# Designing an antibody against Lsr2

A glutamate projects from a helix near the end of the target, just past a stretch of alanine and leucine and just before a tail bearing proline, arginine and lysine. The target is Lsr2 from Micromonospora, possibly a single domain of it, and the binder is an antibody Fv.

Target sequence: MDSIDEVLGELPMPPYVTAEDVGFAVRAVTVHAAEQWPEGPRCRNDRAPHPCRLHRWGRRVLDRRGLSDRQVQALIAEQEAPRK

Starting design: VH: QVQLVESGGGVVRPGRSLRLSCAASGFPFGYFNMNWVRQAPGKGLEWVAYIRSDGSEKYYRDSVKGRFTISRDDSKNTLYLQMNSLRTEDTAVYYCARRILEIDEETDDLKINEVWGLGTTVTVSS VL: DIVMTQSPLSLSVTPGEPASISCRSSQSLVDENGIDRLDWYLQKPGHSPQLLIYLADERASGVPDRFSGSGSGTEYTLKISRVEAEDVGVYYCMQNDYAPFTFGQGTKLEIK

Computed backbone of the complex, before any changes:
Amino acid sequence: MDSIDEVLGELPMPPYVTAEDVGFAVRAVTVHAAEQWPEGPRCRNDRAPHPCRLHRWGRRVLDRRGLSDRQVQALIAEQEAPRK
Amino acid sequence: QVQLVESGGGVVRPGRSLRLSCAASGFPFGYFNMNWVRQAPGKGLEWVAYIRSDGSEKYYRDSVKGRFTISRDDSKNTLYLQMNSLRTEDTAVYYCARRILEIDEETDDLKINEVWGLGTTVTVSS
Amino acid sequence: DIVMTQSPLSLSVTPGEPASISCRSSQSLVDENGIDRLDWYLQKPGHSPQLLIYLADERASGVPDRFSGSGSGTEYTLKISRVEAEDVGVYYCMQNDYAPFTFGQGTKLEIK
Repeated sequence: MDSIDEVLGELPMPPYVTAEDVGFAVRAVTVHAAEQWPEGPRCRNDRAPHPCRLHRWGRRVLDRRGLSDRQVQALIAEQEAPRK
Repeated sequence: QVQLVESGGGVVRPGRSLRLSCAASGFPFGYFNMNWVRQAPGKGLEWVAYIRSDGSEKYYRDSVKGRFTISRDDSKNTLYLQMNSLRTEDTAVYYCARRILEIDEETDDLKINEVWGLGTTVTVSS
Repeated sequence: DIVMTQSPLSLSVTPGEPASISCRSSQSLVDENGIDRLDWYLQKPGHSPQLLIYLADERASGVPDRFSGSGSGTEYTLKISRVEAEDVGVYYCMQNDYAPFTFGQGTKLEIK
């Protein structure tokens, strides 16, 4: 059986991507980051096959804004705890 | 327009307590971590404390551990620094700071900046 | 704690001439994604600090393109291609990779 993500389809994009939407998108990709499991990568929060619906939505929102990979990494870092 | 306003500074004797507040306005966006940074008169910048956006992690410079507590109340969009057992070396201007995301309305580009308050002065003297 | 060492600690520059400020960290600031977690700040006289550069080489909003950052690992440089009178102040590097976050000592820039 395919994942529930396939059955439910993709989450809708906001008509205009605001700074708040970018904040939600960064959180989505951070919270649903890949974890390595014997059966392959899974989303950290719900164990769905990675990339899951929320992670895919977050990437689509960030891509819509045209953010570089470096800008995306900066935003992720701002929401994550420092190392060690 | 995003603004940060620090308050709660004052003149106190060593061993006393103060609570600093940092009120944010114009952008009640709770997704960013926040920091307190201080500057003693005529000296450089010194990081004091950090709190994660969800409040789950807090870090302090060694010289204030056990005496200072950072906290946040996202419903009031306010950051706090509880300062106990104050020492003369804690005398400084205290700033709060946070990163912000701005959209350039003309180009639709996303830009990063950082907002600092004007600071609140803490003086610890006999 | 990561020690950040700036050089020079003071410099005096003729308007229109370049300036360069170095920052060295006691350990690598490159995160697992290859991103250097090093920021540059300017504090103009009588003002709060302002962000100039983040991630070693990205200019913050509103920062003129005469400012540029470079470097990686443990060595970083802030360059001003043509110093202007408004650039006077104290420049700080800061690492935000590991808590506790740490600033360099500052570099005071003056106009000759």

All structures here, and all judgments of whether binding rises, falls or holds, are computed rather than measured. Binder residues are marked VH or VL, and unmarked residues belong to the target. Numbering is sequential along each chain.

At the outset, VH Arg99 pairs with that glutamate, Glu78, while VL carboxylates meet Arg70 and Arg83. Each candidate is built from, and compared with, the working design, meaning the best so far.

## CDR-H3 and the target's helices

The first candidate has tyrosine in place of VH Ile103 and phenylalanine in place of VH Ile112, and is a poorer predicted binder. VH Ile103 originally rests against Thr18 and Ala19, and VH Ile112 against Leu75. The rings may be too bulky, but the candidate cannot be placed reliably, and neither replacement can be blamed alone.

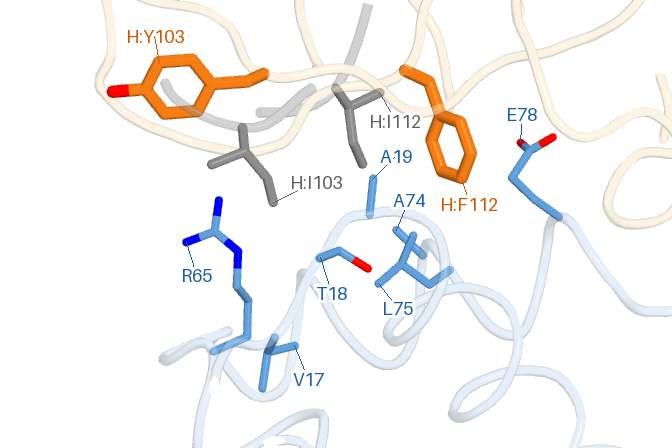
Tyrosine at VH 103 and phenylalanine at VH 112, with old side chains gray, new ones orange, and target residues including Thr18, Ala19 and Leu75 blue. These views use one predicted model apiece and draw its polar contacts as dashes; the text goes by what most predictions agree on, which may be fewer bonds.

Serine in place of VH Asp108 leaves predicted binding about the same. Aspartate makes a salt bridge and a backbone hydrogen bond with Arg65, which serine only grazes. That pairing apparently contributes little in this pose. Neutral replacements like this are not carried forward.

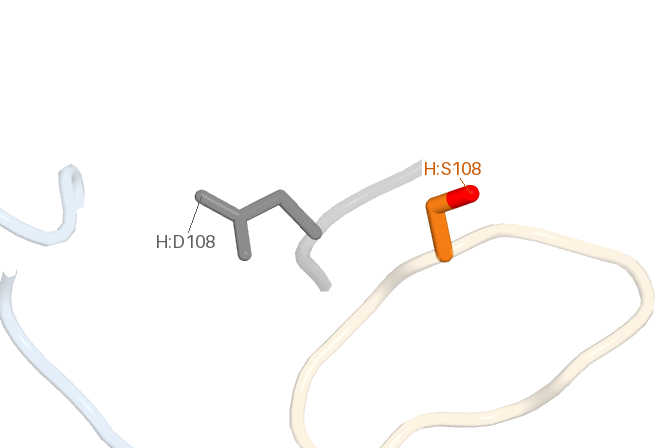
Serine in place of VH Asp108, with the old binder laid onto the new pose and no target residue near enough to draw.

## Glu78, the tail and the surrounding loops

Aspartate in place of VH Glu57, with histidine in place of VL Tyr98, has a neutral predicted effect. The shorter acid largely withdraws from Ala81. Histidine still lies against Arg83, but trades tyrosine's hydrogen bond there for one to the Lys84 backbone, which may compensate.

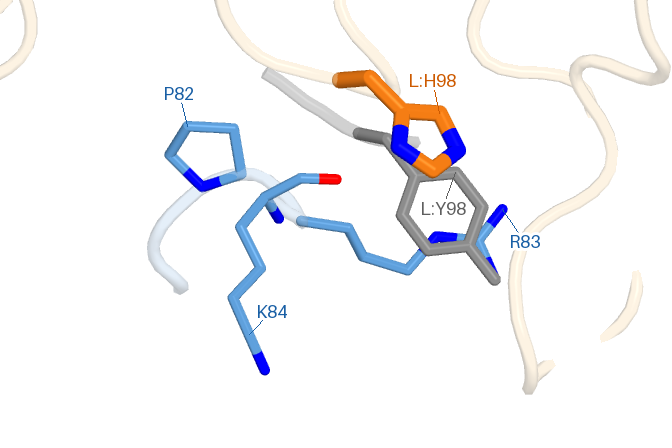
Histidine in place of VL Tyr98, beside Pro82, Arg83 and Lys84.

Tyrosine in place of VH Arg99 is strongly disfavored by the calculation. Arginine forms a salt bridge with Glu78, which an uncharged ring cannot reproduce. Losing that charge pair is the likely cause, although no dependable structure shows what tyrosine does instead.

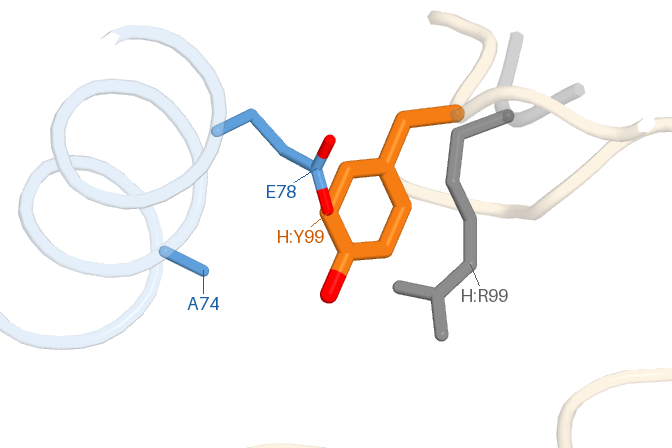
Tyrosine in place of VH Arg99, with Ala74 and Glu78.

With isoleucine in place of VL Val30 and phenylalanine in place of VL Tyr98, predicted binding is essentially unchanged. VL 30 keeps its backbone hydrogen bond to Arg83. Phenylalanine, lacking a hydroxyl, loses tyrosine's hydrogen bond but still covers Arg83. Together with the histidine result, this suggests that ring packing suffices here.

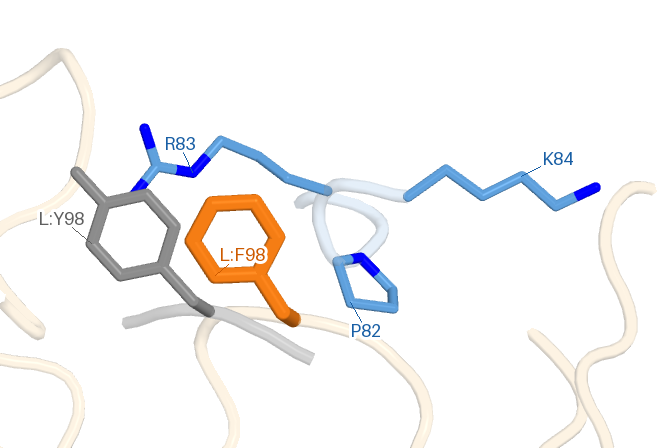
Phenylalanine in place of VL Tyr98, beside Pro82, Arg83 and Lys84.

## The CDR-H3 tip near Arg65 and Leu67

Asparagine in place of VH Ser53 and methionine in place of VH Leu110 are together neither favored nor disfavored by the calculation. Serine brushes Gln79, while asparagine finds no lasting partner. Methionine retains leucine's contact with Leu67 but not with Val22, so this nonpolar position seems to allow some variation.

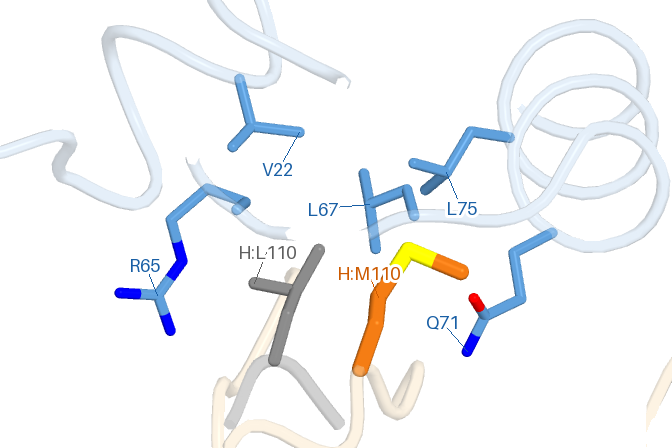
Methionine in place of VH Leu110, among Val22, Leu67, Gln71 and Leu75.

Aspartate in place of VH Glu105 gives a better predicted binder. Glutamate has no stable contact, whereas aspartate sits against Thr18 and Ala19, hydrogen-bonds to the Ala19 backbone and forms a salt bridge with Arg65. The charge is the same, so the shorter, less flexible side chain probably positions it better. The pose also shifts, taking VH Ile103 off Thr18 and Ala19 and bringing VH Leu101 onto Ala74 and Glu78. This candidate becomes the working design.

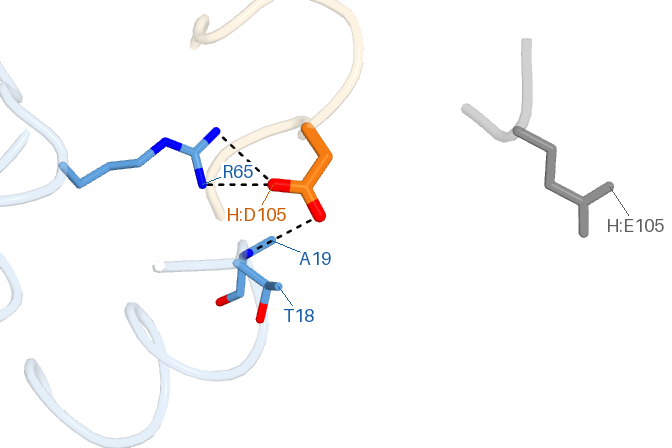
Aspartate in place of VH Glu105, with Thr18, Ala19 and Arg65, and the old binder laid onto the new pose.

## The VL loops and their VH neighbors

For asparagine in place of VL Arg37, the predicted effect is strongly negative. Arginine lies against Ala77, while asparagine holds no steady contact with the target. The position seems to need a long reach.

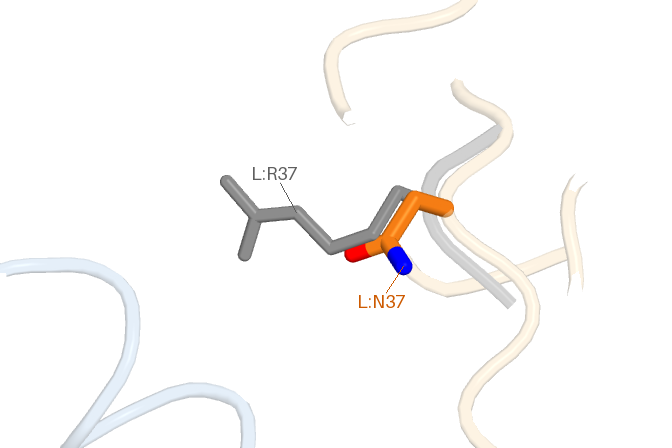
Asparagine in place of VL Arg37, overlaid in the new pose, with no target residue in drawing range.

The next candidate combines isoleucine in place of VH Arg52, glutamate in place of VH Asp105 and serine in place of VL Asp97, and the calculation disfavors it. Isoleucine removes a positive charge from beside Arg44, but the pose shifts and glutamate loses the hold on Thr18, Ala19 and Arg65. Serine keeps the backbone hydrogen bond to Arg83 without the salt bridge. The reversal at VH 105 plausibly contributes, given its earlier effect alone.

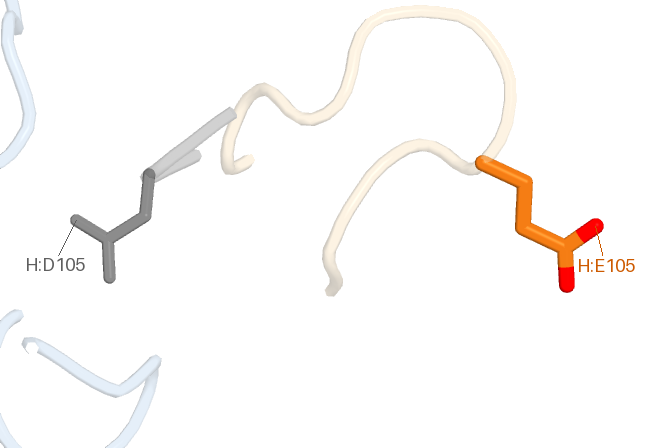
Glutamate in place of VH Asp105, overlaid in the new pose, with no target residue close enough to show.

Glutamate in place of VL Leu55 makes a much poorer predicted binder. In the working design, leucine only skims Arg70 and Ala74. Glutamate settles against Ala74 but brings its negative charge close to Glu78, and repulsion probably outweighs the added packing.

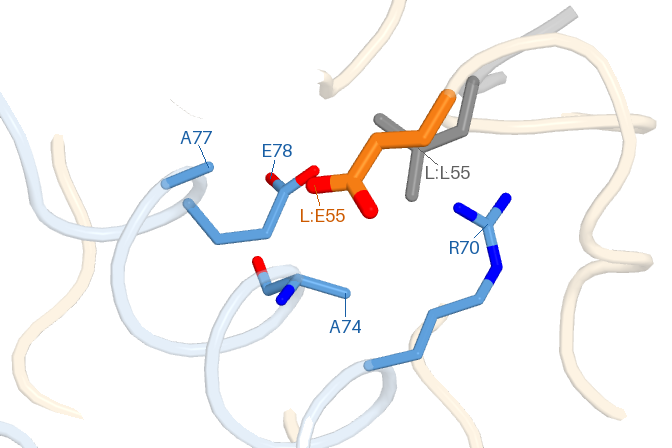
Glutamate in place of VL Leu55, with Arg70, Ala74, Ala77 and Glu78.

Tryptophan in place of VH Ile103 has a negative predicted effect. Isoleucine by now nestles against Leu67 and Leu75, whereas tryptophan lies on Arg65 in a shifted pose. As the earlier tyrosine also hints, this leucine patch may prefer a compact aliphatic partner.

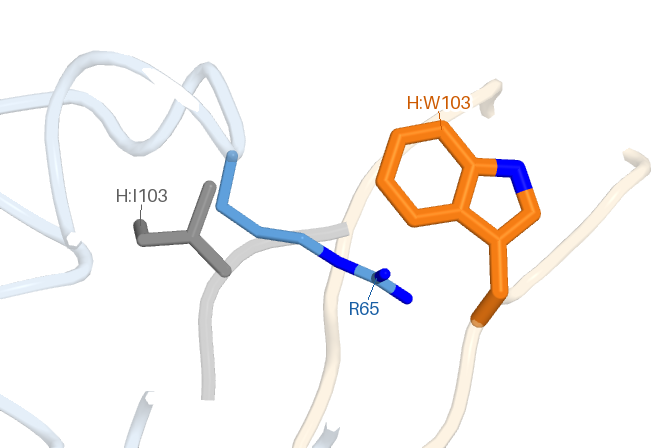
Tryptophan in place of VH Ile103, beside Arg65, with the old binder laid onto the new pose.

## The Arg27 and Glu78 helices

Phenylalanine in place of VH Ser53, with methionine in place of VH Ile112, is favored by the calculation. Neither old residue has a stable contact in the working design. The new ring spreads across Arg27, Thr30, Val31 and Gln79, while methionine only brushes Glu78. Nearby, VH Tyr31 and VH Asn33 gain hydrogen bonds with Gln79. The ring reaches surface that serine and asparagine miss and looks the likelier contributor, but it is not tested alone. Both replacements enter the working design.

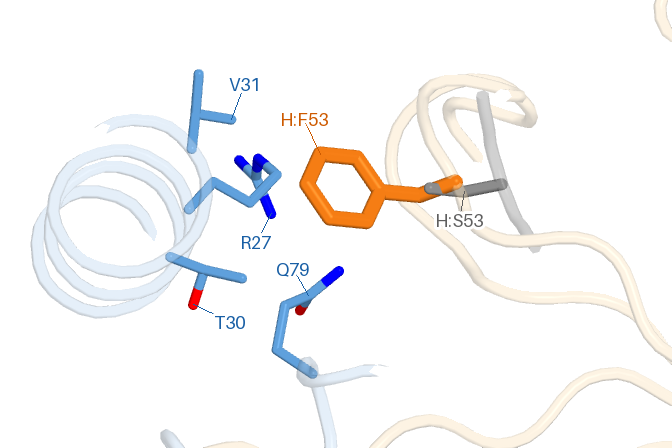
Phenylalanine in place of VH Ser53, with Arg27, Thr30, Val31 and Gln79.

For leucine in place of VH Tyr31, valine in place of VL Ile35 and arginine in place of VL Asn96, the predicted effect is positive. Leucine preserves the contact with Phe24, and the backbone hydrogen bond moves from Gln79 to Arg27. Valine rests on Ala77, where isoleucine only grazed Arg70 and Gln73. Asparagine scarcely met Pro82, but arginine joins VH Arg99 in pairing with Glu78. The added charge pair may help offset the hydrogen bonds that VH Asn33 loses, though the contributions cannot be separated. All three replacements are carried forward.

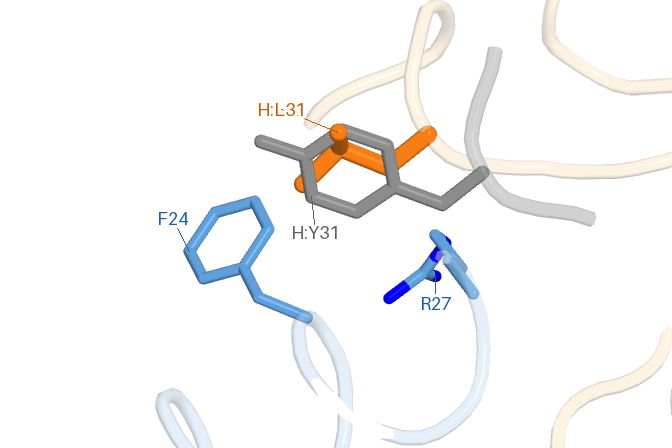
Leucine in place of VH Tyr31, beside Phe24 and Arg27.

## CDR-H2 and the VL flank

Phenylalanine in place of VH Arg52 and tyrosine in place of VL Asp57 yield a much poorer predicted binder. VH 52 leaves Val31 and the vicinity of Arg44 for Glu80 and Ala81. Tyrosine touches Arg70 but cannot replace aspartate's salt bridge. As the pose shifts, VH Glu57 also loses its bridge to Arg44, so broken charge pairs are a plausible cause.

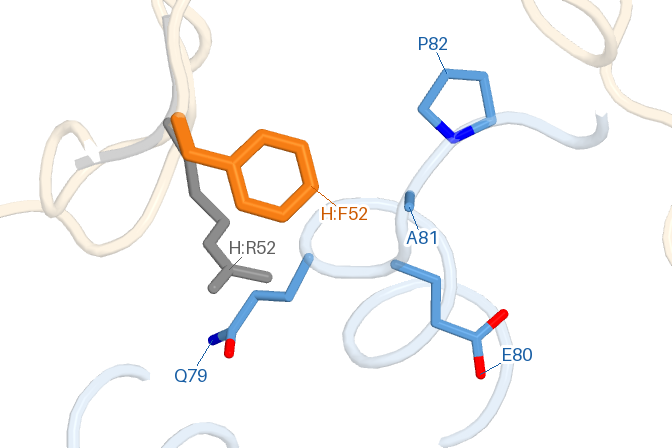
Phenylalanine in place of VH Arg52, overlaid in the new pose, with Gln79, Glu80, Ala81 and Pro82.

Isoleucine in place of VH Arg52, tryptophan in place of VH Glu57 and threonine in place of VH Leu110 are together strongly disfavored by the calculation. In the working design, the arginine meets Val31, the glutamate pairs with Arg44, and the leucine covers Gln71 and Leu75. All these contacts are at risk, but the new pose is too uncertain to explain the result.

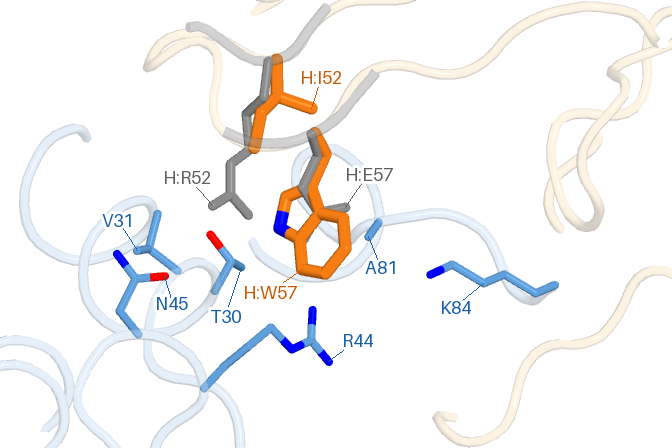
Isoleucine at VH 52 and tryptophan at VH 57, laid onto the earlier pose, with target residues including Val31, Arg44 and Ala81.

With tryptophan in place of VL Leu55 and leucine in place of VL Phe101, the predicted effect is negative. Tryptophan only skims Ala74 and Glu78, whereas VL Leu55 now sits against Ala74. VL 101 contacts Pro82 either way. Elsewhere, VH Glu57 loses its bridge to Arg44 and VL Arg37 its hydrogen bond to the Ala77 backbone, so the cost may be partly indirect.

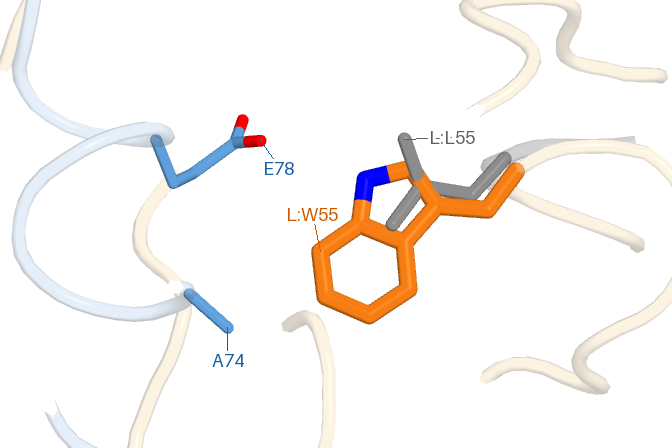
Tryptophan in place of VL Leu55, overlaid in the new pose, with Ala74 and Glu78.

## The whole interface

The best design overall carries VH Leu31, VH Phe53, VH Asp105, VH Met112, VL Val35 and VL Arg96. It is a far better predicted binder than the start, with moderate confidence in its modelled interface.

Final design: VH: QVQLVESGGGVVRPGRSLRLSCAASGFPFGLFNMNWVRQAPGKGLEWVAYIRFDGSEKYYRDSVKGRFTISRDDSKNTLYLQMNSLRTEDTAVYYCARRILEIDDETDDLKMNEVWGLGTTVTVSS VL: DIVMTQSPLSLSVTPGEPASISCRSSQSLVDENGVDRLDWYLQKPGHSPQLLIYLADERASGVPDRFSGSGSGTEYTLKISRVEAEDVGVYYCMQRDYAPFTFGQGTKLEIK

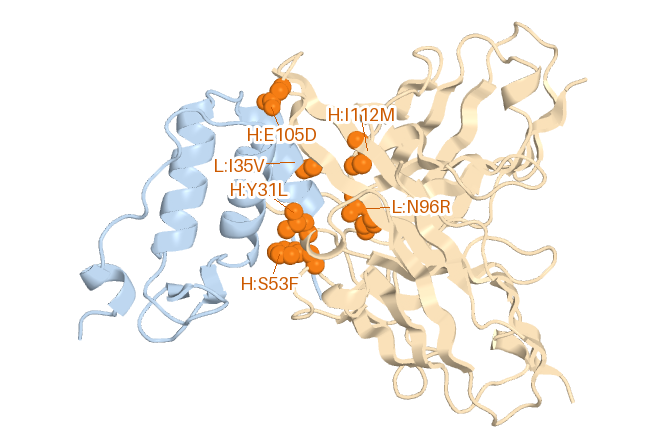
The final complex, with the target pale blue, the binder pale orange and side chains that differ from the start as orange spheres.

The predictions favor well-placed complementary charges: arginines at VH 99 and VL 96 for Glu78, a short acid at VH 105 for Arg65, and acids at VH 57 for Arg44, VL 57 and VL 58 for Arg70, and VL 97 for Arg83. Of these, only VH 99 and VH 105 are tested singly. They also favor the long VL Arg37, which in the final model reaches the backbone of Ala77, Glu80 and Ala81.

Between the charges, the favored design puts aliphatic side chains at VH 101, VH 103, VH 110 and VL 55 against Leu67, Ala74 and Leu75, an aromatic ring at VH 53 against Arg27 and Val31, and another ring at VL 98 against Arg83.

The predictions argue against an acid near Glu78, bulky rings at VH 103 and possibly VL 55, and shortening VL 37. They also suggest caution with VH Arg52: despite its closeness to Arg44, every candidate that replaces it is disfavored, though always alongside other replacements.